Editing a nanobody against McjB from Brevibacterium

A phenylalanine on a β-strand, within reach of two nanobody loops at once, was the landmark of this site. Nearby lay an arginine-rich helical segment and a loop carrying two prolines and a second phenylalanine. The target was the microcin J25-processing protein McjB C-terminal domain-containing protein from Brevibacterium, or possibly one domain of it.

Target sequence: MLIQLTVRVASIIQRRDSARLRELLTTIACRARPAAYEETNAIKEQVLTASPECRGNDACLTRSITIALLCRLRGRWPSWCVGVSLTPPFTAHAWVEAEDRVVEDILLVGDYRTFYKVEAGRSSRSAARP

Starting nanobody: EVQLVESGGGLVQPGGSLRLSCAASGRTVSILYMAWFRQAPGQEREFVAGIPIYGPSALYADSVRGRFTNSRDNSKNTLYLQMNSLRAEDTAVYYCAAILYLDAPVFLGAEAYDYWGQGTLVTVSS

The predicted pose of the binder on its target:
Amino acid sequence: MLIQLTVRVASIIQRRDSARLRELLTTIACRARPAAYEETNAIKEQVLTASPECRGNDACLTRSITIALLCRLRGRWPSWCVGVSLTPPFTAHAWVEAEDRVVEDILLVGDYRTFYKVEAGRSSRSAARP
Amino acid sequence: EVQLVESGGGLVQPGGSLRLSCAASGRTVSILYMAWFRQAPGQEREFVAGIPIYGPSALYADSVRGRFTNSRDNSKNTLYLQMNSLRAEDTAVYYCAAILYLDAPVFLGAEAYDYWGQGTLVTVSS
């Protein structure tokens, strides 16, 4: 099914080094508009339902890329974020945000320091007005 | 590919100070995290201090907290370790290491690091 295929693609592309992954996702996002929170959250729930491998704490990279790619297939892109936990064990974490809100993820209740974000390349019309 | 070169090691008396440097070259734009590890003879490499490329916060092993300060000069792609109040147990070869891949398991584990320097010897001797 589409979600399962998208999970496979995400699991392959996540193995790039950080700058190559950032460049790839930036390219994918460049012609997309920002995703809405409700749509992104619904896609997250669909991913968690359809894919057990996306449910674990150690699946954050595959899960967040899958959600973003599924949004992209609908012409949208959430903010794809990378950070580091501030509590032991110190691990990298990836997640998505939409409308400046973290799309619900249990692991983001704690303290994370953002490294970078990959945003939609096209702005919303209302957000772009001076 | 990233190359890491440590410098600044040497002989120092207990209570003294040293400043280590690690210069990064090559594909440095992919570096996510840099850290210092050390290895005493007959022991495994242990985490000393680390710093994410995009943040001011440094992480420290409990054994060095309050004595060592980790910092980074992003304009020079250089990681520094200021070591104060040195003790005999700080004697080791100090290694600089870098993580370039987001799927690395734990920043404190040596196996998470993709690239390593050759090391610089620090000897603390009375």
């Amino acid at each position: 099914m589409l979600i399962q295929l998208t999970v496979r693609v995400a699991s392959i592309i996540q193995r790039r080094d950080s700058a190559r992954l950032r460049e790839l996702l930036t390219t994918i996002a460049c012609r997309a508009r920002p995703a809405a929170y409700e749509e992104t959250n619904a896609i997250k729930e669909q991913v968690l339902t359809a894919s057990p491998e996306c449910r674990g704490n150690d699946a954050c990279l595959t899960r967040s890329i899958t959600i973003a790619l599924l949004c992209r297939l609908r012409g949208r892109w959430p903010s794809w974020c990378v950070g580091v936990s501030l509590t032991p064990p110190f691990t990298a974490h990836a997640w998505v945000e939409a409308e400046d809100r973290v799309v619900e993820d249990i692991l983001l209740v704690g303290d994370y320091r953002t490294f970078y974000k990959v945003e939609a390349g096209r702005s919303s019309r209302s957000a772009a007005r001076p | 590919e990233v190359q890491l070169v440590e410098s600044g090691g040497g002989l120092v008396q207990p209570g003294g100070s040293l400043r280590l440097s690690c210069a990064a070259s090559g594909r440095t734009v992919s570096i996510l995290y840099m850290a210092w590890f050390r290895q005493a003879p007959g022991q495994e490499r242990e985490f000393v201090a680390g710093i994410p490329i995009y943040g001011p916060s440094a992480l420290y092993a409990d054994s060095v907290r309050g004595r060592f300060t980790n910092s980074r000069d992003n304009s020079k792609n250089t990681l520094y370790l200021q070591m104060n109040s040195l003790r005999a147990e700080d004697t080791a070869v100090y290694y600089c290491a870098a993580i370039l891949y987001l799927d690395a398991p734990v920043f404190l584990g040596a196996e998470a690091y993709d690239y390593w320097g050759q090391g610089t010897l620090v000897t603390v001797s009375s």

All structures and changes in binding were predicted, and none was measured. Numbering runs sequentially along each chain and follows no antibody scheme.

At the start, the binder's L32, P52 and Y54 gathered around that landmark, target F115. Binder R27, S30, L100 and Y101 lined target R15 to R20, while binder F107 lay along target F90 to A92. Each candidate was made by editing the best design so far, called the parent.

1. V29I/S30E/L32H/P105R was predicted to be strongly damaging. In the parent's CDR1, S30 hydrogen-bonded to target D17, and L32 rested against target S18 and F115. The candidate could not be placed reliably, but a glutamate beside an aspartate and a polar histidine against a phenyl ring were plausible liabilities.

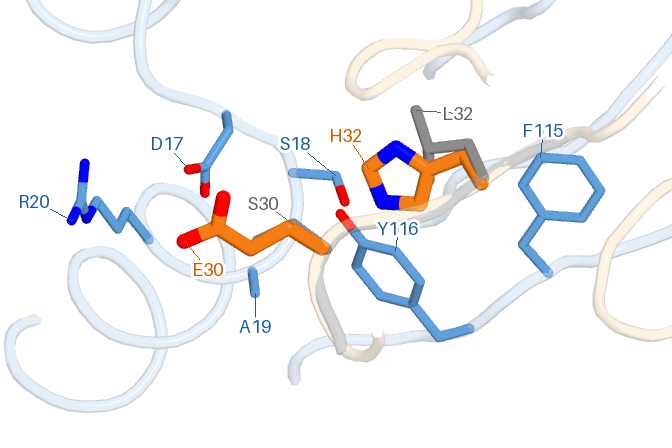
L32H and S30E laid onto the parent's pose near target D17, S18 and F115, with old side chains gray, new ones orange and target residues blue. Only one of the repeated predictions is pictured each time, with dashes for its possible hydrogen bonds; some don't hold up in repeat predictions, and the text doesn't count them.

2. I31L/P56S/Y101S/P105V was computed to be highly unfavorable and gave no dependable pose. Of the four binder residues, only Y101 had been substantially engaged, lying across target R15, R16 and D17. Serine probably could not replace that broad aromatic surface.

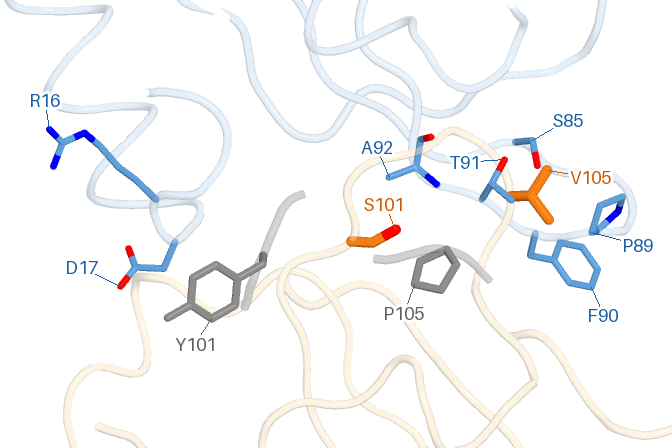
Y101S and P105V overlaid on the parent's pose, with target R16, D17, T91 and A92.

3. Y54R/Y101R was predicted to be deleterious. The tyrosines had covered target F115 and R15 to D17, respectively, and the arginines' positions remained uncertain. Lost ring packing or added positive charge beside target R15 and R16 could have been responsible.

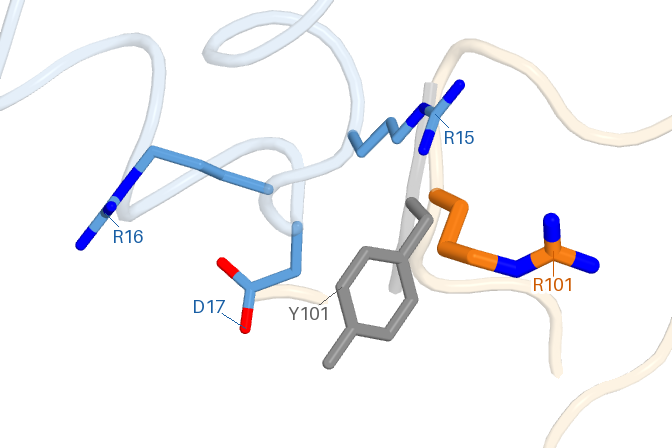
Y101R beside target R15, R16 and D17.

4. P105V/L108N was predicted to be neutral and was not kept. Valine, which has the backbone NH that proline lacks, made a main-chain hydrogen bond with target A92, and binder N108 reached target F90. Elsewhere, binder Y33 gained target F115 as binder Y54 left it for target R22, so gains and losses may have cancelled.

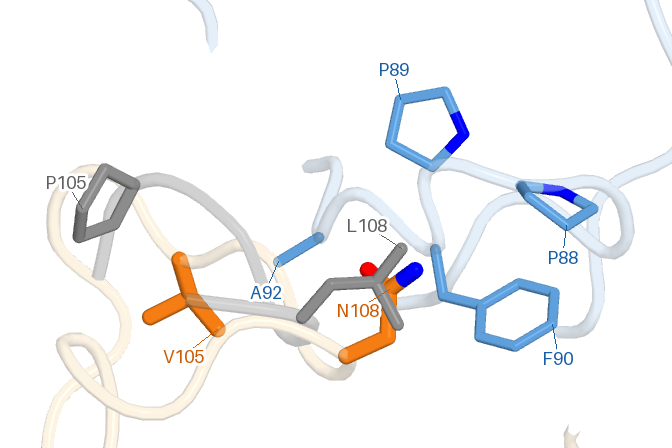
L108N and P105V with target P88, P89, F90 and A92.

5. S30N/S57T/L100F/D103Y was predicted to be severely deleterious. Binder S30 and L100 had formed hydrogen bonds with target D17 and S18, whereas the other two positions were peripheral. Larger side chains may have crowded this close approach, although there was no trustworthy pose to confirm it.

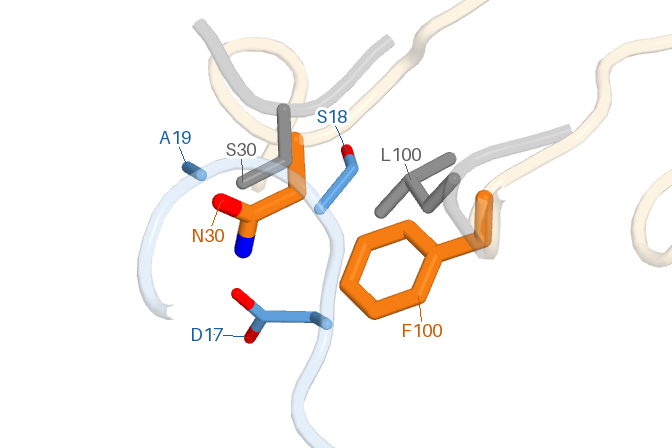
S30N and L100F around target D17, S18 and A19.

6. R27D/L102M was computed to be unfavorable, with the binding mode unresolved. Binder R27 had formed a salt bridge with target D17, which aspartate could not maintain. Binder L102 had nestled against target L61 and V82, where a more flexible methionine may also have fitted less well.

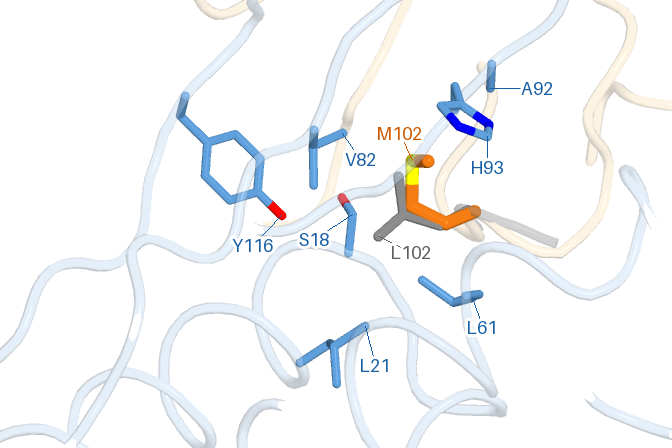
L102M among target S18, L61, V82 and Y116.

7. I31E/L100I/L108V was predicted to be very damaging, and no convincing complex emerged. Binder I31 and L108 had lacked steady partners, and L100 had bonded to target S18 through its backbone. These contacts did not explain so large a loss.

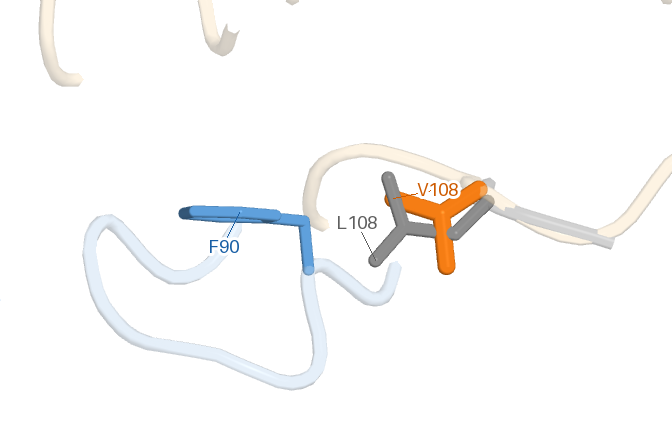
L108V laid onto the parent's pose beside target F90.

8. L32F/L100V was predicted to be beneficial, and the candidate became the parent. Binder F32 kept target S18 and F115 and also reached V82 and Y116, suggesting that the ring filled this hydrophobic patch more fully than leucine. Binder V100 preserved the backbone bond to target S18 and leaned on D17, although binder S30 lost its hydrogen bond to that aspartate. Neither edit was tested alone.

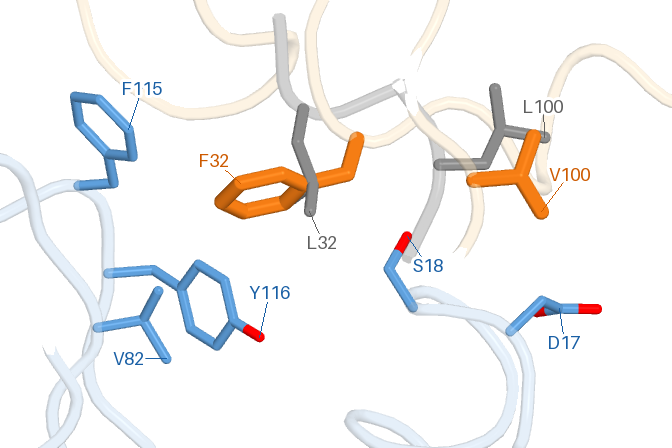
L32F and L100V with target D17, S18, V82, F115 and Y116.

9. R27Y/I31L/L108F was computed to be strongly unfavorable and could not be positioned with confidence. Tyrosine removed the charge that paired with target D17. Binder L108 had by now settled against target P89 and F90, where a bulkier ring may have been hard to accommodate.

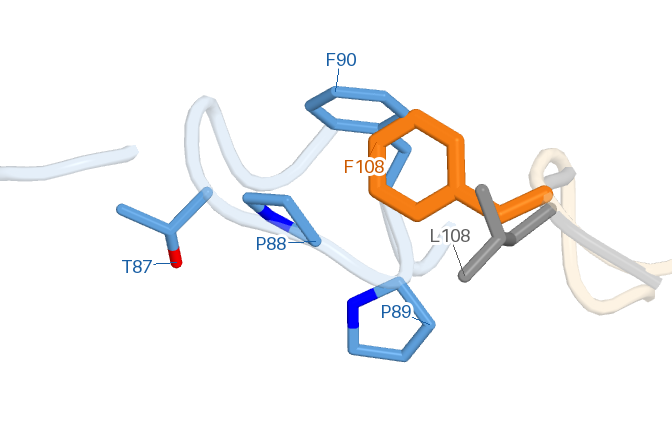
L108F superimposed on the parent's pose, along target T87 to F90.

10. V106I/L108N was predicted to be deleterious. Binder V106 had sat against target P89, whereas isoleucine only grazed the loop. Binder N108 stayed on target P89 and F90, but traded leucine's main-chain bond with P89 for a hydrogen bond to the F90 backbone. A looser hold on the proline was a possible cause.

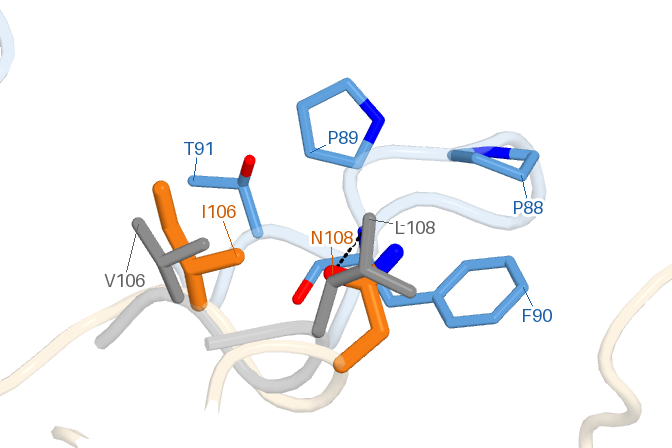
L108N and V106I along target P88 to T91.

11. V29D/P52S/S57T/L108N was predicted to be advantageous and was carried forward. Binder N108 again bonded to the backbone of target F90, binder S52 stayed on target F115, and binder T57 lay against target R113, to which serine had hydrogen-bonded. Binder D29 only brushed target A19, though its charge may have suited the basic helix. Since L108N had also appeared in neutral and losing candidates, the gain could not be assigned to it.

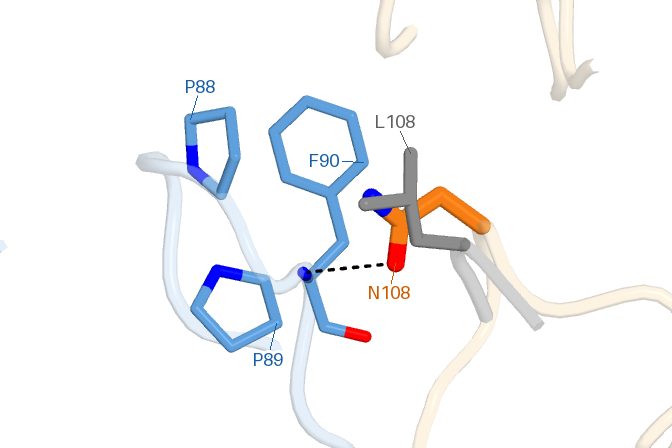
L108N next to target P88, P89 and F90.

12. I31E/L59F/P105Y/F107W was predicted to be severely damaging. Binder F107 had been seated among target V84, A92 and F115, but tryptophan lay on target P88 to F90 in a shifted pose. Hydrogen bonds to the backbone of target F90 and A92 disappeared, and binder F32 lost target V82 and Y116. The enlarged aromatics together probably exceeded the available room.

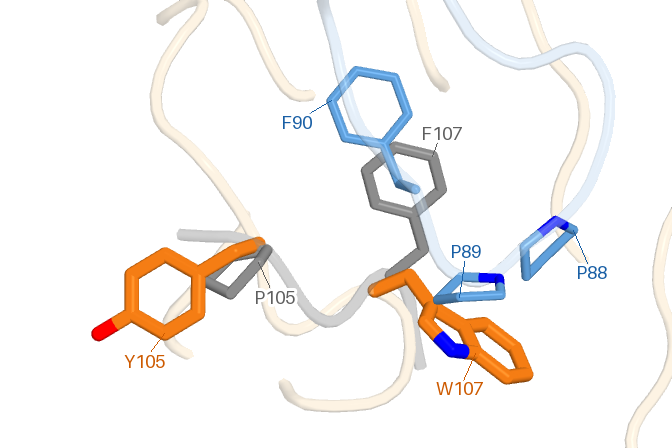
F107W and P105Y near target P88, P89 and F90, with the parent laid onto the candidate's pose.

13. Y33E/L59V/V100E/L102I was computed to be highly unfavorable, leaving no reliable placement. Binder Y33 had touched target F115, and binder V100 target D17, so the glutamates would have faced a nonpolar ring and a like charge. Shortening binder L59 may also have weakened packing on target V84 and F90.

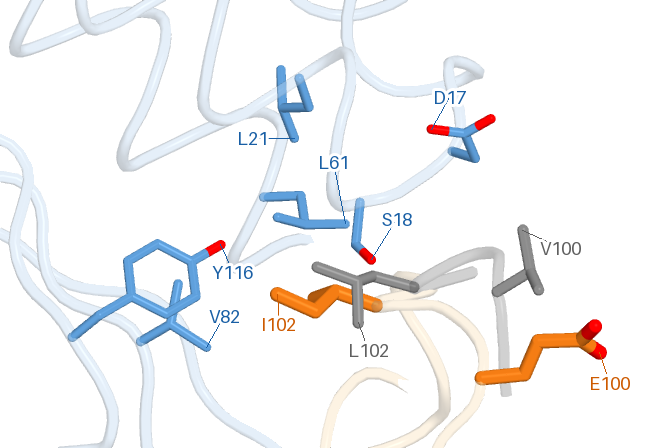
L102I and V100E with target D17, S18, L61 and V82.

14. S30N/F32L/Y101D/F107I was predicted to be strongly deleterious. It removed both binder phenylalanines that contacted target F115 and replaced the tyrosine beside target D17 with an acid. The new geometry was uncertain, but losing three well-packed rings was a likely explanation.

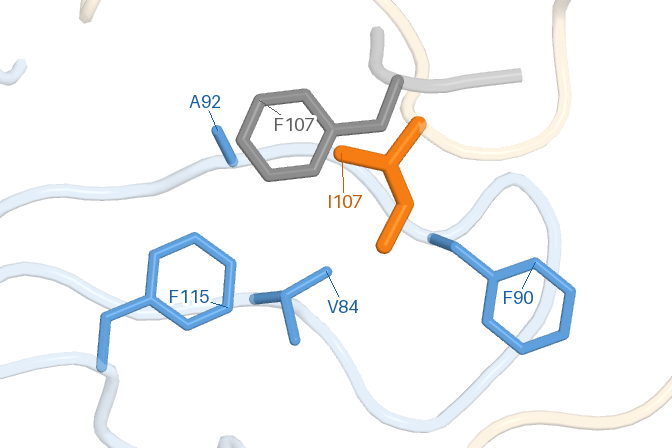
F107I among target V84, F90, A92 and F115.

15. A104N/P105V/V106I was computed to be favorable and gave the next parent. Binder V105 kept the main-chain bond with target A92 and added packing there, while N104 and I106 only skimmed the target. Nearby, binder D103 gained a hydrogen bond to target Q14, and binder F107 gained contact with target F90 and T91. CDR3 may have settled better as a whole, since P105V and V106I had brought no gain in earlier combinations.

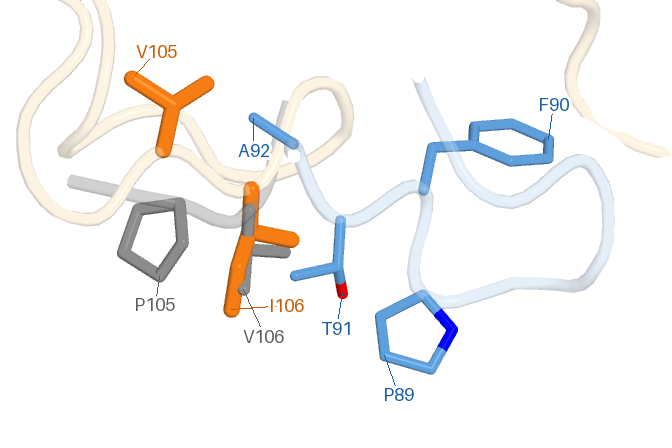
P105V and V106I along target P89 to A92.

16. G55S/A112S was predicted to be advantageous, and both edits were kept. Binder S55 met target F115, where glycine had made no lasting contact, while position 112 stayed off the interface. The added packing was the likelier cause, though it was not isolated.

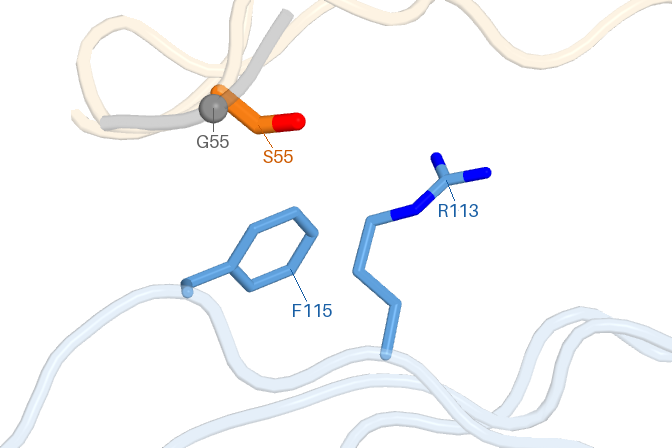
G55S with target R113 and F115.

17. S52Q/N104T was predicted to be damaging. Glutamine still touched target F115, but binder Y54 lost that ring, and threonine gave up a faint contact with target D58. The longer side chain may have disturbed the arrangement of CDR2.

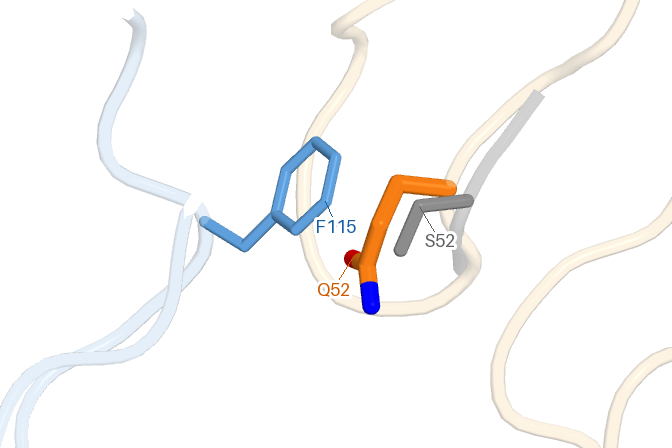
S52Q beside target F115.

18. S52A/L102V was computed to be unfavorable. Alanine kept target F115 and valine added target L61, yet binder Y54 again came off F115. This had now happened with both a larger and a smaller residue at 52, suggesting that serine helped to arrange CDR2, although each candidate carried a second edit.

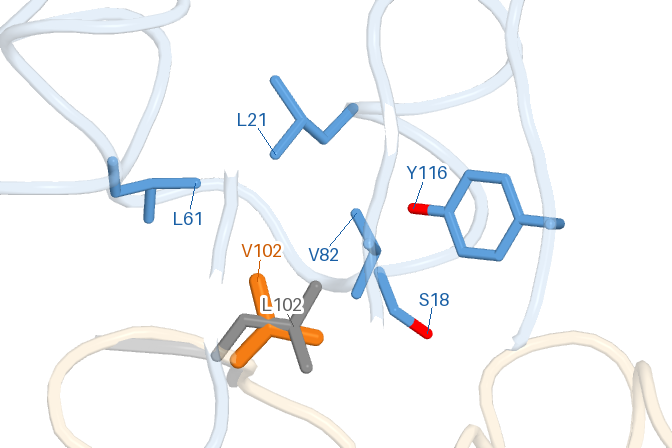
L102V among target S18, L61, V82 and Y116.

The best design overall was candidate 16, which carried V29D/L32F/P52S/G55S/S57T/L100V/A104N/P105V/V106I/L108N/A112S. Together these edits were predicted to be highly advantageous relative to the start, and the interface was modelled with confidence.

Final nanobody: EVQLVESGGGLVQPGGSLRLSCAASGRTDSIFYMAWFRQAPGQEREFVAGISIYSPTALYADSVRGRFTNSRDNSKNTLYLQMNSLRAEDTAVYYCAAIVYLDNVIFNGAESYDYWGQGTLVTVSS

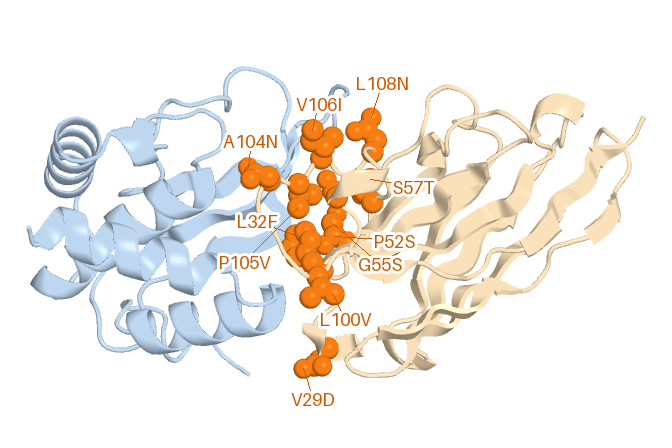
The whole final complex, with the target pale blue, the binder pale orange and side chains that differ from the start as orange spheres.

The predictions favored a binder with aromatic side chains fitted around target F115. Binder F32 reached toward target V82 and Y116, binder F107 toward target V84 and A92, and Y54 joined them from CDR2, flanked by small serines at 52 and 55. Along target F90 to A92, the preferred CDR3 made main-chain hydrogen bonds through V105 and F107, with a further polar contact from N108.

Around target D17 and S18, the predictions favored compact binder residues at 30 and 100 and retained tyrosine at 101 and leucine at 102. Charges were complementary in the final model, with binder R27 paired to target D17 and binder D29 to target R20. Because the edits came in groups, the things to avoid remained inferences: acids facing target D17, loss of the interface rings, and extra bulk at binder positions 30, 52, 100 and 107.